The target is a phasin family protein from Rhodospirillales.

Target sequence: MTKKPETPFDFDITKAFADFKMPGMDVDSLLASQRKNIEALAAANKLAFDGVQAVMKRQMEIARQAVEEAMSAAREMSAVGNPQDKATKQAEMVKEAIERTLANMRELAEMMGKSNREAFELLNKRFTQTMDELKTAMGKVGKK

Starting antibody Fv, numbered sequentially along its heavy (H:) and light (L:) chains: VH: EVQLVESGGGLIQPGGSLRLSCAASGLDIKYYPMHWVRQAPGKGLEWVSVLPGPRNKKYADSVKGRFTISRNNSKNTLYLQMNSLRAEDTAIYYCARSLYHFFESWGQGTLVTVSS VL: DIQMTQSPSSVSASVGDRVTITCRASQGDSDKLAWYQQKPGKAPQLLIYAASRLDSGVPPRFSGSGSGTDFTLTITSLQPEDFASYYCQQYDSGSGFTFGGGTKVEIK

Predicted complex (target, then binder):
């Protein structure tokens, strides 16, 4: 169960700096760390948008392939003269089309999932680095 | 976790035939494009064949007419029937699953040696 | 069909070195390029897809760049586990499953 903050970040920057106003605090390192956080957020958003673009491009490829397969199927069907053979062939083509549609839907879903996991991994890694950078900055303040 | 396990490799004389198998677990292969990719000893990777669906088999020119890709959906197993084998077909054969045409999952390979 | 020219064919490097591998497509205007790492006696593993996107779990010392016909894989600080062979692959639709010739990265 997670609390949804009013902003993307659930923290008060003024309150956070109240503990860091001590002499010797490495403010430049903290500001550099925040710049890296903004860059990571932008990179993660780009990964997500690029993922959406890749899914859209693949969907267009699938649509083109479906048209080509439909035209090929129509040509095969017109060559079949026996009505019972036509019915059997049509049933096979419908089954194959359904299976292909299901496979295509799974592919698109997996592509989006992969892109989202990669964006999340990037943010999680940056979060870990941020905690280490904060510990270092606070360690300097805590030195006698 | 996706696992692909190849088997059926071995030593065969030129002109012989061999059938490779790839048993899959962690995915249902009838819903994914499945490939064979080979690697001659000390050489690079060469794509061999893809089975995207029963009507859309594709082959590299070097194996066309000699190799047949197929699958058994109930056994979740991919096959490569290799006929009229030549010395240049000597390689480790990998089973692979693609996502948007790149290879995300690979088996560990099975060695096929074609020599007198 | 598209041919992939990969260079160098081998490189000797020390731990900590920067290694650059290039891959050139004979034609194309595509970002559909993947890079694979193959350790001795093991199957290939995906490193990068769409020219520059790192697969899950790939260390950030790996990066990919390029588009169209010229592509680059860079390892910014070589580690002992990075001594392996690397392959590029153009993955356009249709019959475009073409690999580069490979680059072996060896201990100097």
């Amino acid at each position: 169960m997670t609390k949804k903050p009013e902003t993307p970040f659930d923290f008060d920057i003024t309150k956070a700096f109240a503990d860091f106003k001590m002499p010797g605090m490495d403010v430049d390192s903290l500001l550099a760390s925040q710049r890296k956080n903004i860059e990571a957020l932008a990179a993660a958003n780009k990964l997500a948008f690029d993922g959406v673009q890749a899914v859209m491009k693949r969907q267009m490829e699938i649509a083109r392939q479906a048209v080509e397969e439909a035209m090929s199927a129509a040509r095969e069907m017109s060559a079949v003269g026996n009505p019972q053979d036509k019915a059997t062939k049509q049933a096979e083509m419908v089954k194959e089309a359904i299976e292909r549609t299901l496979a295509n839907m799974r592919e698109l879903a997996e592509m989006m999932g992969k892109s989202n996991r990669e964006a999340f991994e990037l943010l999680n890694k940056r979060f870990t680095q941020t905690m280490d950078e904060l510990k270092t900055a606070m360690g300097k303040v805590g030195k006698k | 976790e996706v696992q692909l396990v190849e088997s059926g490799g071995g030593l065969i004389q030129p002109g012989g035939s061999l059938r490779l198998s790839c048993a899959a677990s962690g995915l249902d292969i009838k819903y994914y494009p499945m490939h064979w990719v080979r690697q001659a000893p000390g050489k690079g990777l060469e794509w061999v064949s893809v089975l995207p669906g029963p009507r859309n088999k594709k082959y590299a020119d070097s194996v066309k007419g000699r190799f047949t890709i197929s699958r058994n959906n109930s056994k979740n197993t991919l096959y490569l029937q290799m006929n009229s084998l030549r010395a240049e077909d000597t390689a480790i054969y990998y089973c692979a699953r693609s996502l948007y045409h790149f290879f995300e999952s690979w088996g560990q390979g099975t060695l096929v040696t074609v020599s007198s | 069909d598209i041919q992939m020219t990969q260079s160098p064919s081998s490189v000797s490097a020390s731990v900590g070195d920067r290694v650059t591998i290039t891959c050139r497509a004979s034609q194309g205007d595509s970002d559909k390029l993947a890079w694979y790492q193959q350790k001795p006696g093991k199957a290939p593993q995906l490193l990068i897809y769409a020219a520059s996107r790192l697969d899950s779990g790939v260390p950030p010392r790996f990066s990919g760049s390029g588009s169209g016909t010229d592509f680059t894989l860079t390892i910014t600080s070589l580690q002992p586990e990075d001594f392996a062979s690397y392959y590029c692959q153009q993955y356009d639709s249709g019959s475009g499953f073409t690999f580069g010739g490979g680059t072996k990265v060896e201990i100097k």

Every structure here, and every gain, loss or tie, is computed rather than measured.

Problem: What does H:Leu99Trp, in CDR-H3, do to the starting design?

Solution: It is predicted to be very harmful. Leucine packs against the target's Glu110 and Met111, whereas the tryptophan variant cannot be placed reliably. The larger ring may simply not fit.

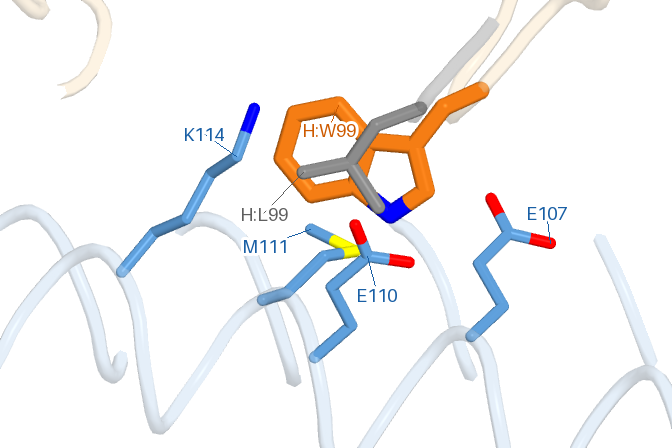
H:Leu99Trp near target Glu110 and Met111, with the old side chain gray, the new one orange and target residues blue. Here and below, any dashes link polar atoms that lie close in one sampled model; the discussion ignores those that don't recur across predictions.

Problem: How does L:Arg53His fare in CDR-L2?

Solution: The replacement is predicted to impair binding. Arginine packs on target Leu47, hydrogen-bonds to its backbone and to Ser115, and forms a salt bridge with Glu118. With histidine, the binding arrangement becomes uncertain, perhaps because it lacks arginine's reach and dependable charge.

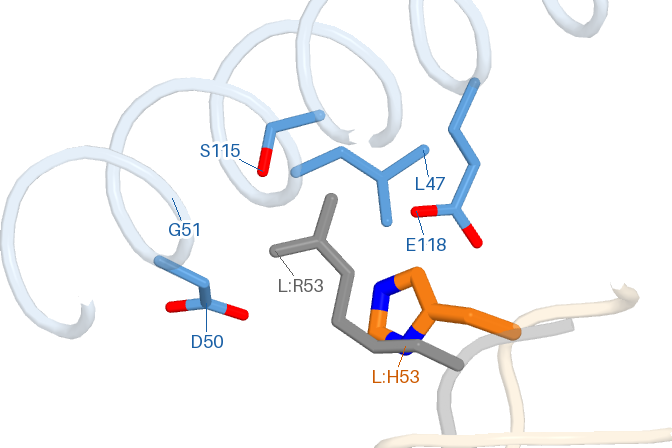
L:Arg53His with target Leu47, Ser115 and Glu118.

Problem: What about L:Asp55Gln, in the same loop?

Solution: This is predicted to be harmless, but no gain. Aspartate pairs with target Lys114 while sitting near the like-charged Glu118. Glutamine avoids that repulsion and hydrogen-bonds to Lys114, although L:Ser56 loses its hydrogen bond to target Glu121. The effects may cancel, and aspartate stays.

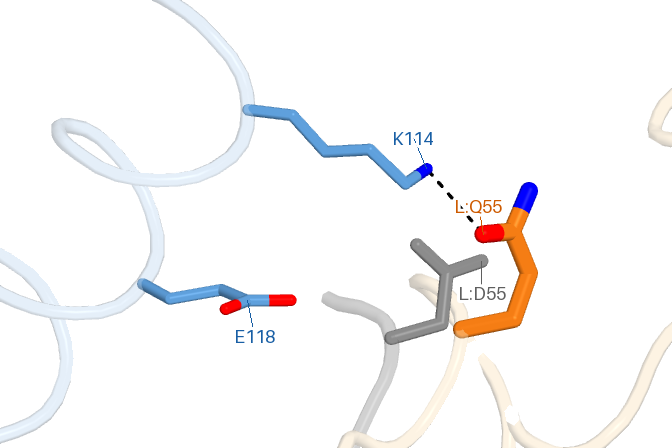
L:Asp55Gln with target Lys114 and Glu118.

Problem: What happens with L:Ser93Tyr in CDR-L3?

Solution: Predicted binding hardly changes. Serine only grazes target Glu61, while tyrosine packs against Glu61 and Gln65, and H:Arg55 is no longer close to the like-charged target Lys89. These apparent advantages bring no clear benefit, so serine remains.

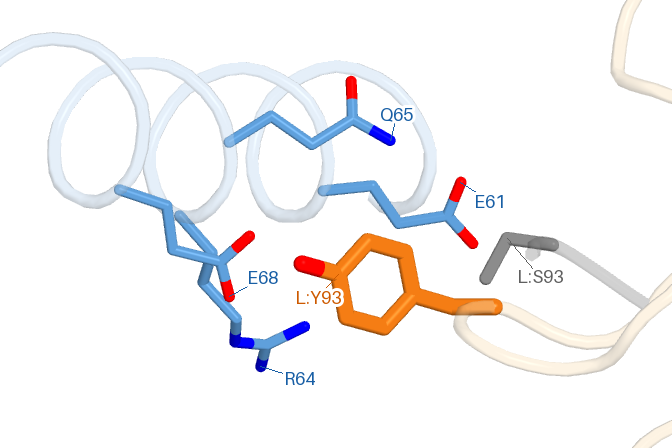
L:Ser93Tyr with target Glu61 and Gln65.

Problem: What is the effect of H:Pro52Val in CDR-H2?

Solution: It is predicted to improve binding, and the variant becomes the working design. Neither residue touches the target consistently. Elsewhere, H:Tyr100 gains packing on target Glu61, and L:Arg53 gains a hydrogen bond to the backbone of target Ser115. Releasing proline's backbone constraint may let the antibody settle differently.

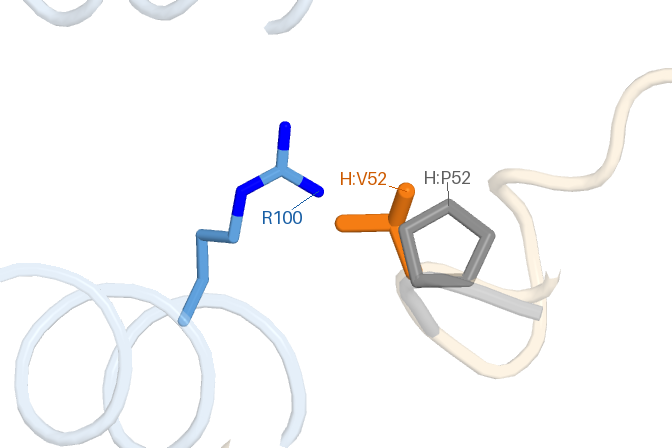
H:Pro52Val with target Arg100.

Problem: How does the working design respond to H:Arg55Val, also in CDR-H2?

Solution: The change is predicted to impair binding severely. Despite lying near target Lys89, arginine forms salt bridges with Glu92 and Glu96 and packs on the latter. Valine yields no trustworthy complex, probably because a short, uncharged side chain cannot engage this acidic patch.

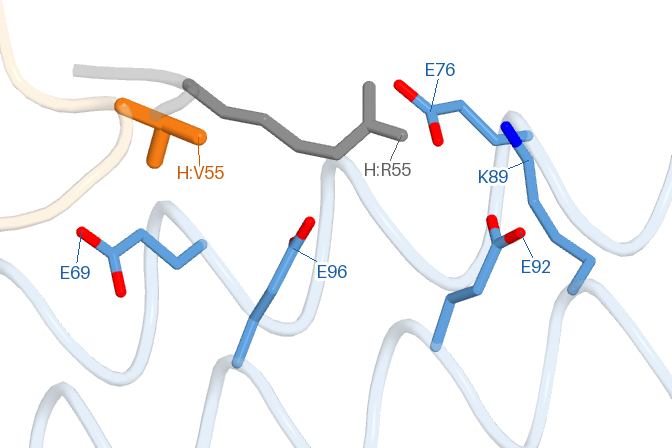
H:Arg55Val with target Lys89, Glu92 and Glu96.

Problem: What does H:His101Leu do in CDR-H3?

Solution: The prediction is essentially a tie, so histidine stays. It only brushes target Arg58 and Glu61, and leucine makes no lasting contact. In this design there seems to be little to lose here.

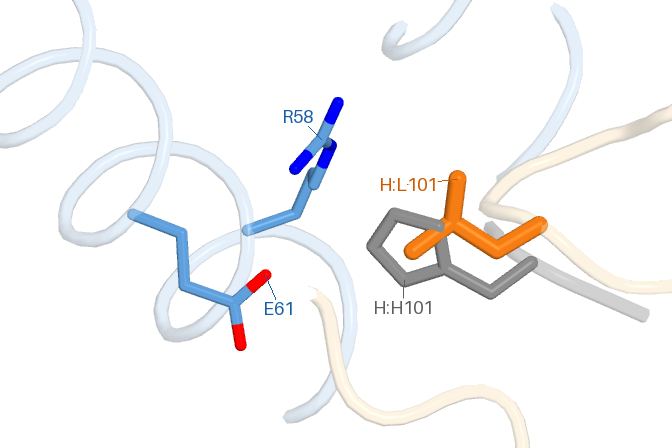
H:His101Leu with target Arg58 and Glu61.

Problem: And H:Asn56Ile, back in CDR-H2?

Solution: This one is predicted to be harmful. Asparagine has little contact with target Arg100, and isoleucine packs on Glu69 instead. Meanwhile, L:Arg53 loses its packing and backbone hydrogen bond with target Ser115, and L:Asp55 moves away from the like-charged Glu118. The new contact may shift the antibody at the light chain's expense.

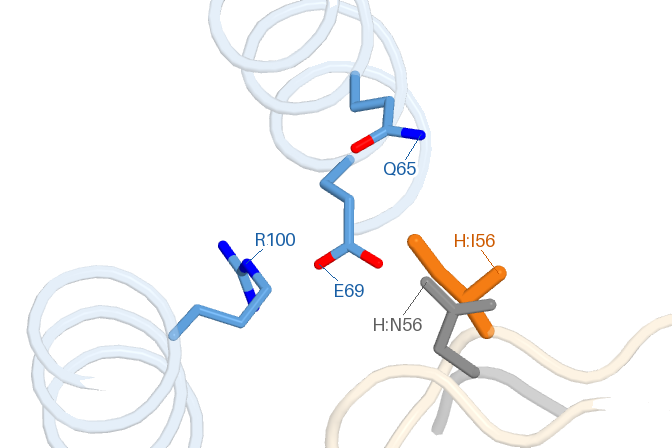
H:Asn56Ile with target Glu69 and Arg100.

Problem: What follows from H:Tyr100Leu in CDR-H3?

Solution: Predicted binding falls sharply. Tyrosine packs against target Arg58, Glu61 and Met111 and hydrogen-bonds to Glu61, while its backbone hydrogen-bonds to Glu107. Leucine leaves the antibody's placement unresolved, suggesting that hydrophobicity alone is not enough.

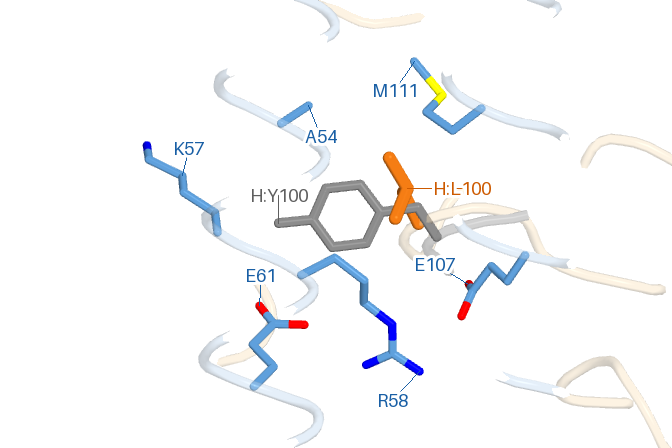
H:Tyr100Leu with target Arg58, Glu61, Glu107 and Met111.

Problem: How does H:Tyr100Arg compare with the working design?

Solution: It too is predicted to be very harmful, and no dependable complex emerges. Arginine could in principle pair with target Glu61, but would bring positive charge near Arg58. Both replacements remove the broad aromatic ring, which may be what this site needs.

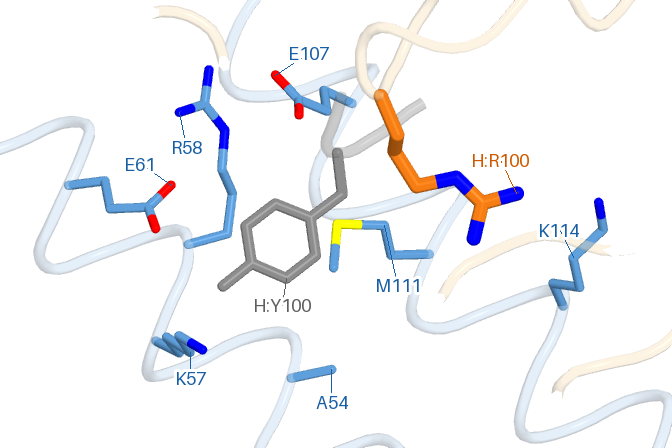
H:Tyr100Arg with target Arg58, Glu61 and Met111.

Problem: What comes of H:Glu104Leu, later in CDR-H3?

Solution: The replacement is predicted to be helpful and joins the working design. Glutamate packs on target Lys114 and forms a salt bridge with it, but also lies near the like-charged Glu110. Leucine keeps only the packing. Relief from repulsion plausibly outweighs the lost salt bridge.

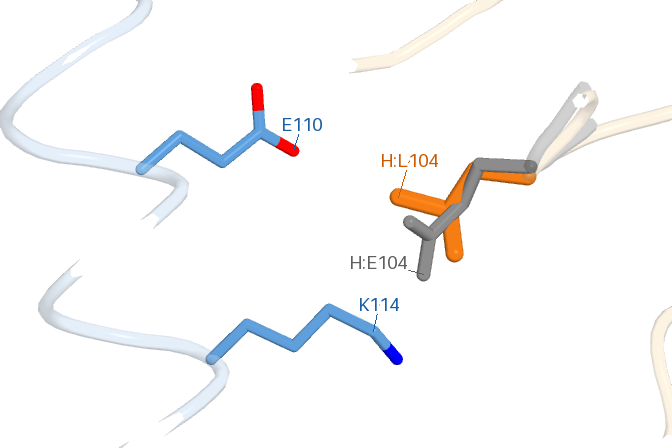
H:Glu104Leu with target Glu110 and Lys114.

Problem: How does L:Lys32Tyr fare in CDR-L1?

Solution: It is predicted to improve binding and is carried forward. Lysine's salt bridge to target Glu61 gives way to a tyrosine that hydrogen-bonds to Glu61 and packs against both it and Lys57. Removing a positive charge near Lys57 may also help.

Other contacts rearrange. L:Asp29 pairs with target Lys57, H:His101 hydrogen-bonds to Glu61, and H:Pro54 packs on Glu96, while H:Tyr100 lets go of Glu61 and H:Leu104 of Lys114.

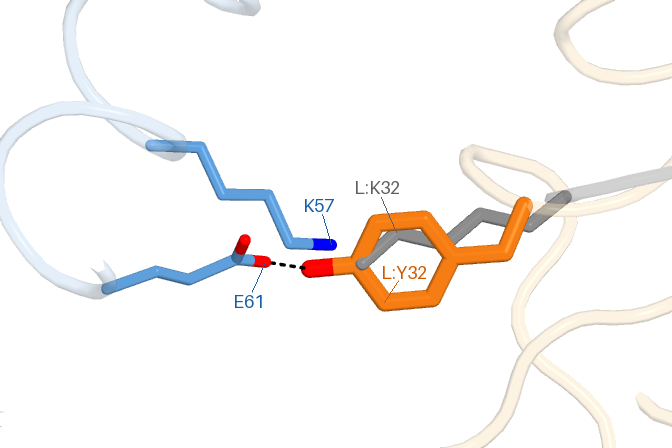
L:Lys32Tyr with target Lys57 and Glu61.

Problem: What does L:Tyr32Pro do at that position?

Solution: Proline is predicted to impair binding, so tyrosine stays. Its packing and hydrogen bond vanish, with no stable contact in their place. L:Asp29 also loses its salt bridge to target Lys57, and L:Asp31 its packing there. Proline probably lacks the reach of either tyrosine or lysine, and may distort the loop.

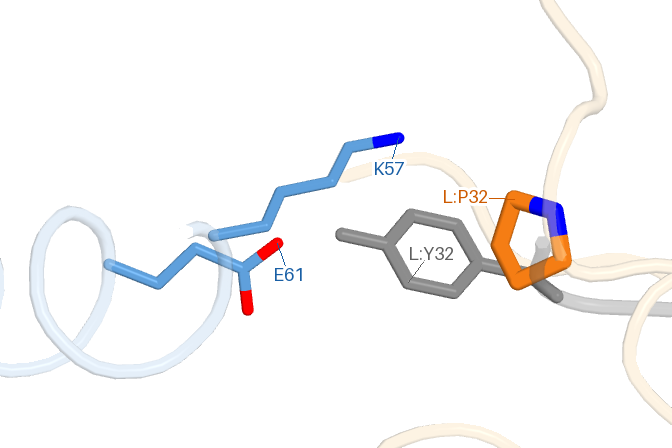
L:Tyr32Pro with target Lys57 and Glu61.

Problem: What is the effect of H:Val52Ile in CDR-H2?

Solution: It is predicted to be harmless, and valine is kept. Both residues only skim target Arg100. H:Leu99 gains packing on target Glu107 without clear benefit, so either branched side chain seems to serve.

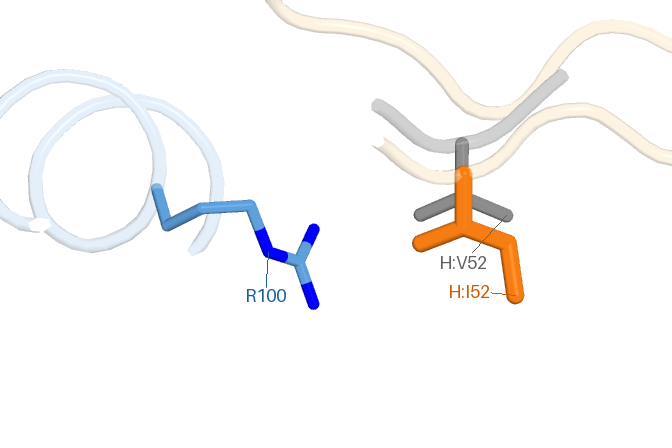
H:Val52Ile with target Arg100.

The best design overall is H:Pro52Val + H:Glu104Leu + L:Lys32Tyr. It is predicted to bind far better than the starting antibody, with moderate confidence in the modelled interface.

Final sequence: VH: EVQLVESGGGLIQPGGSLRLSCAASGLDIKYYPMHWVRQAPGKGLEWVSVLVGPRNKKYADSVKGRFTISRNNSKNTLYLQMNSLRAEDTAIYYCARSLYHFFLSWGQGTLVTVSS VL: DIQMTQSPSSVSASVGDRVTITCRASQGDSDYLAWYQQKPGKAPQLLIYAASRLDSGVPPRFSGSGSGTDFTLTITSLQPEDFASYYCQQYDSGSGFTFGGGTKVEIK

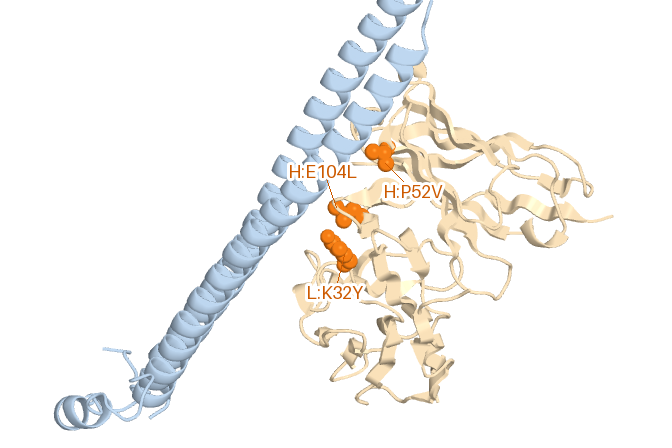
The final complex, with the target pale blue, the binder pale orange and the changed side chains as orange spheres.

What does this target want? The predictions favor a binder that lays hydrophobic side chains against its helices and carefully matches the surrounding charges. In CDR-H3, that means leucine at H:99 against target Glu110 and Met111, and tyrosine at H:100 against Ala54, Arg58 and Met111. Another tyrosine at L:32 suits target Lys57 and Glu61, supported by the aspartates at L:29 and L:31.

Long, positive side chains are favored at H:55, facing target Glu76 and Glu96, and at L:53, reaching Leu47, Ser115 and Glu118. H:Arg97 also pairs with target Glu110, though it goes untested. Near that same glutamate, leucine is preferred to an acid at H:104, while valine or isoleucine suits H:52, probably indirectly.

The predictions argue against tryptophan at H:99, leucine or arginine at H:100, proline at L:32, isoleucine at H:56, and trading the arginines at H:55 and L:53 for shorter, neutral residues. Extra packing at L:93 earns little, a reminder to judge each new contact by what happens across the whole interface.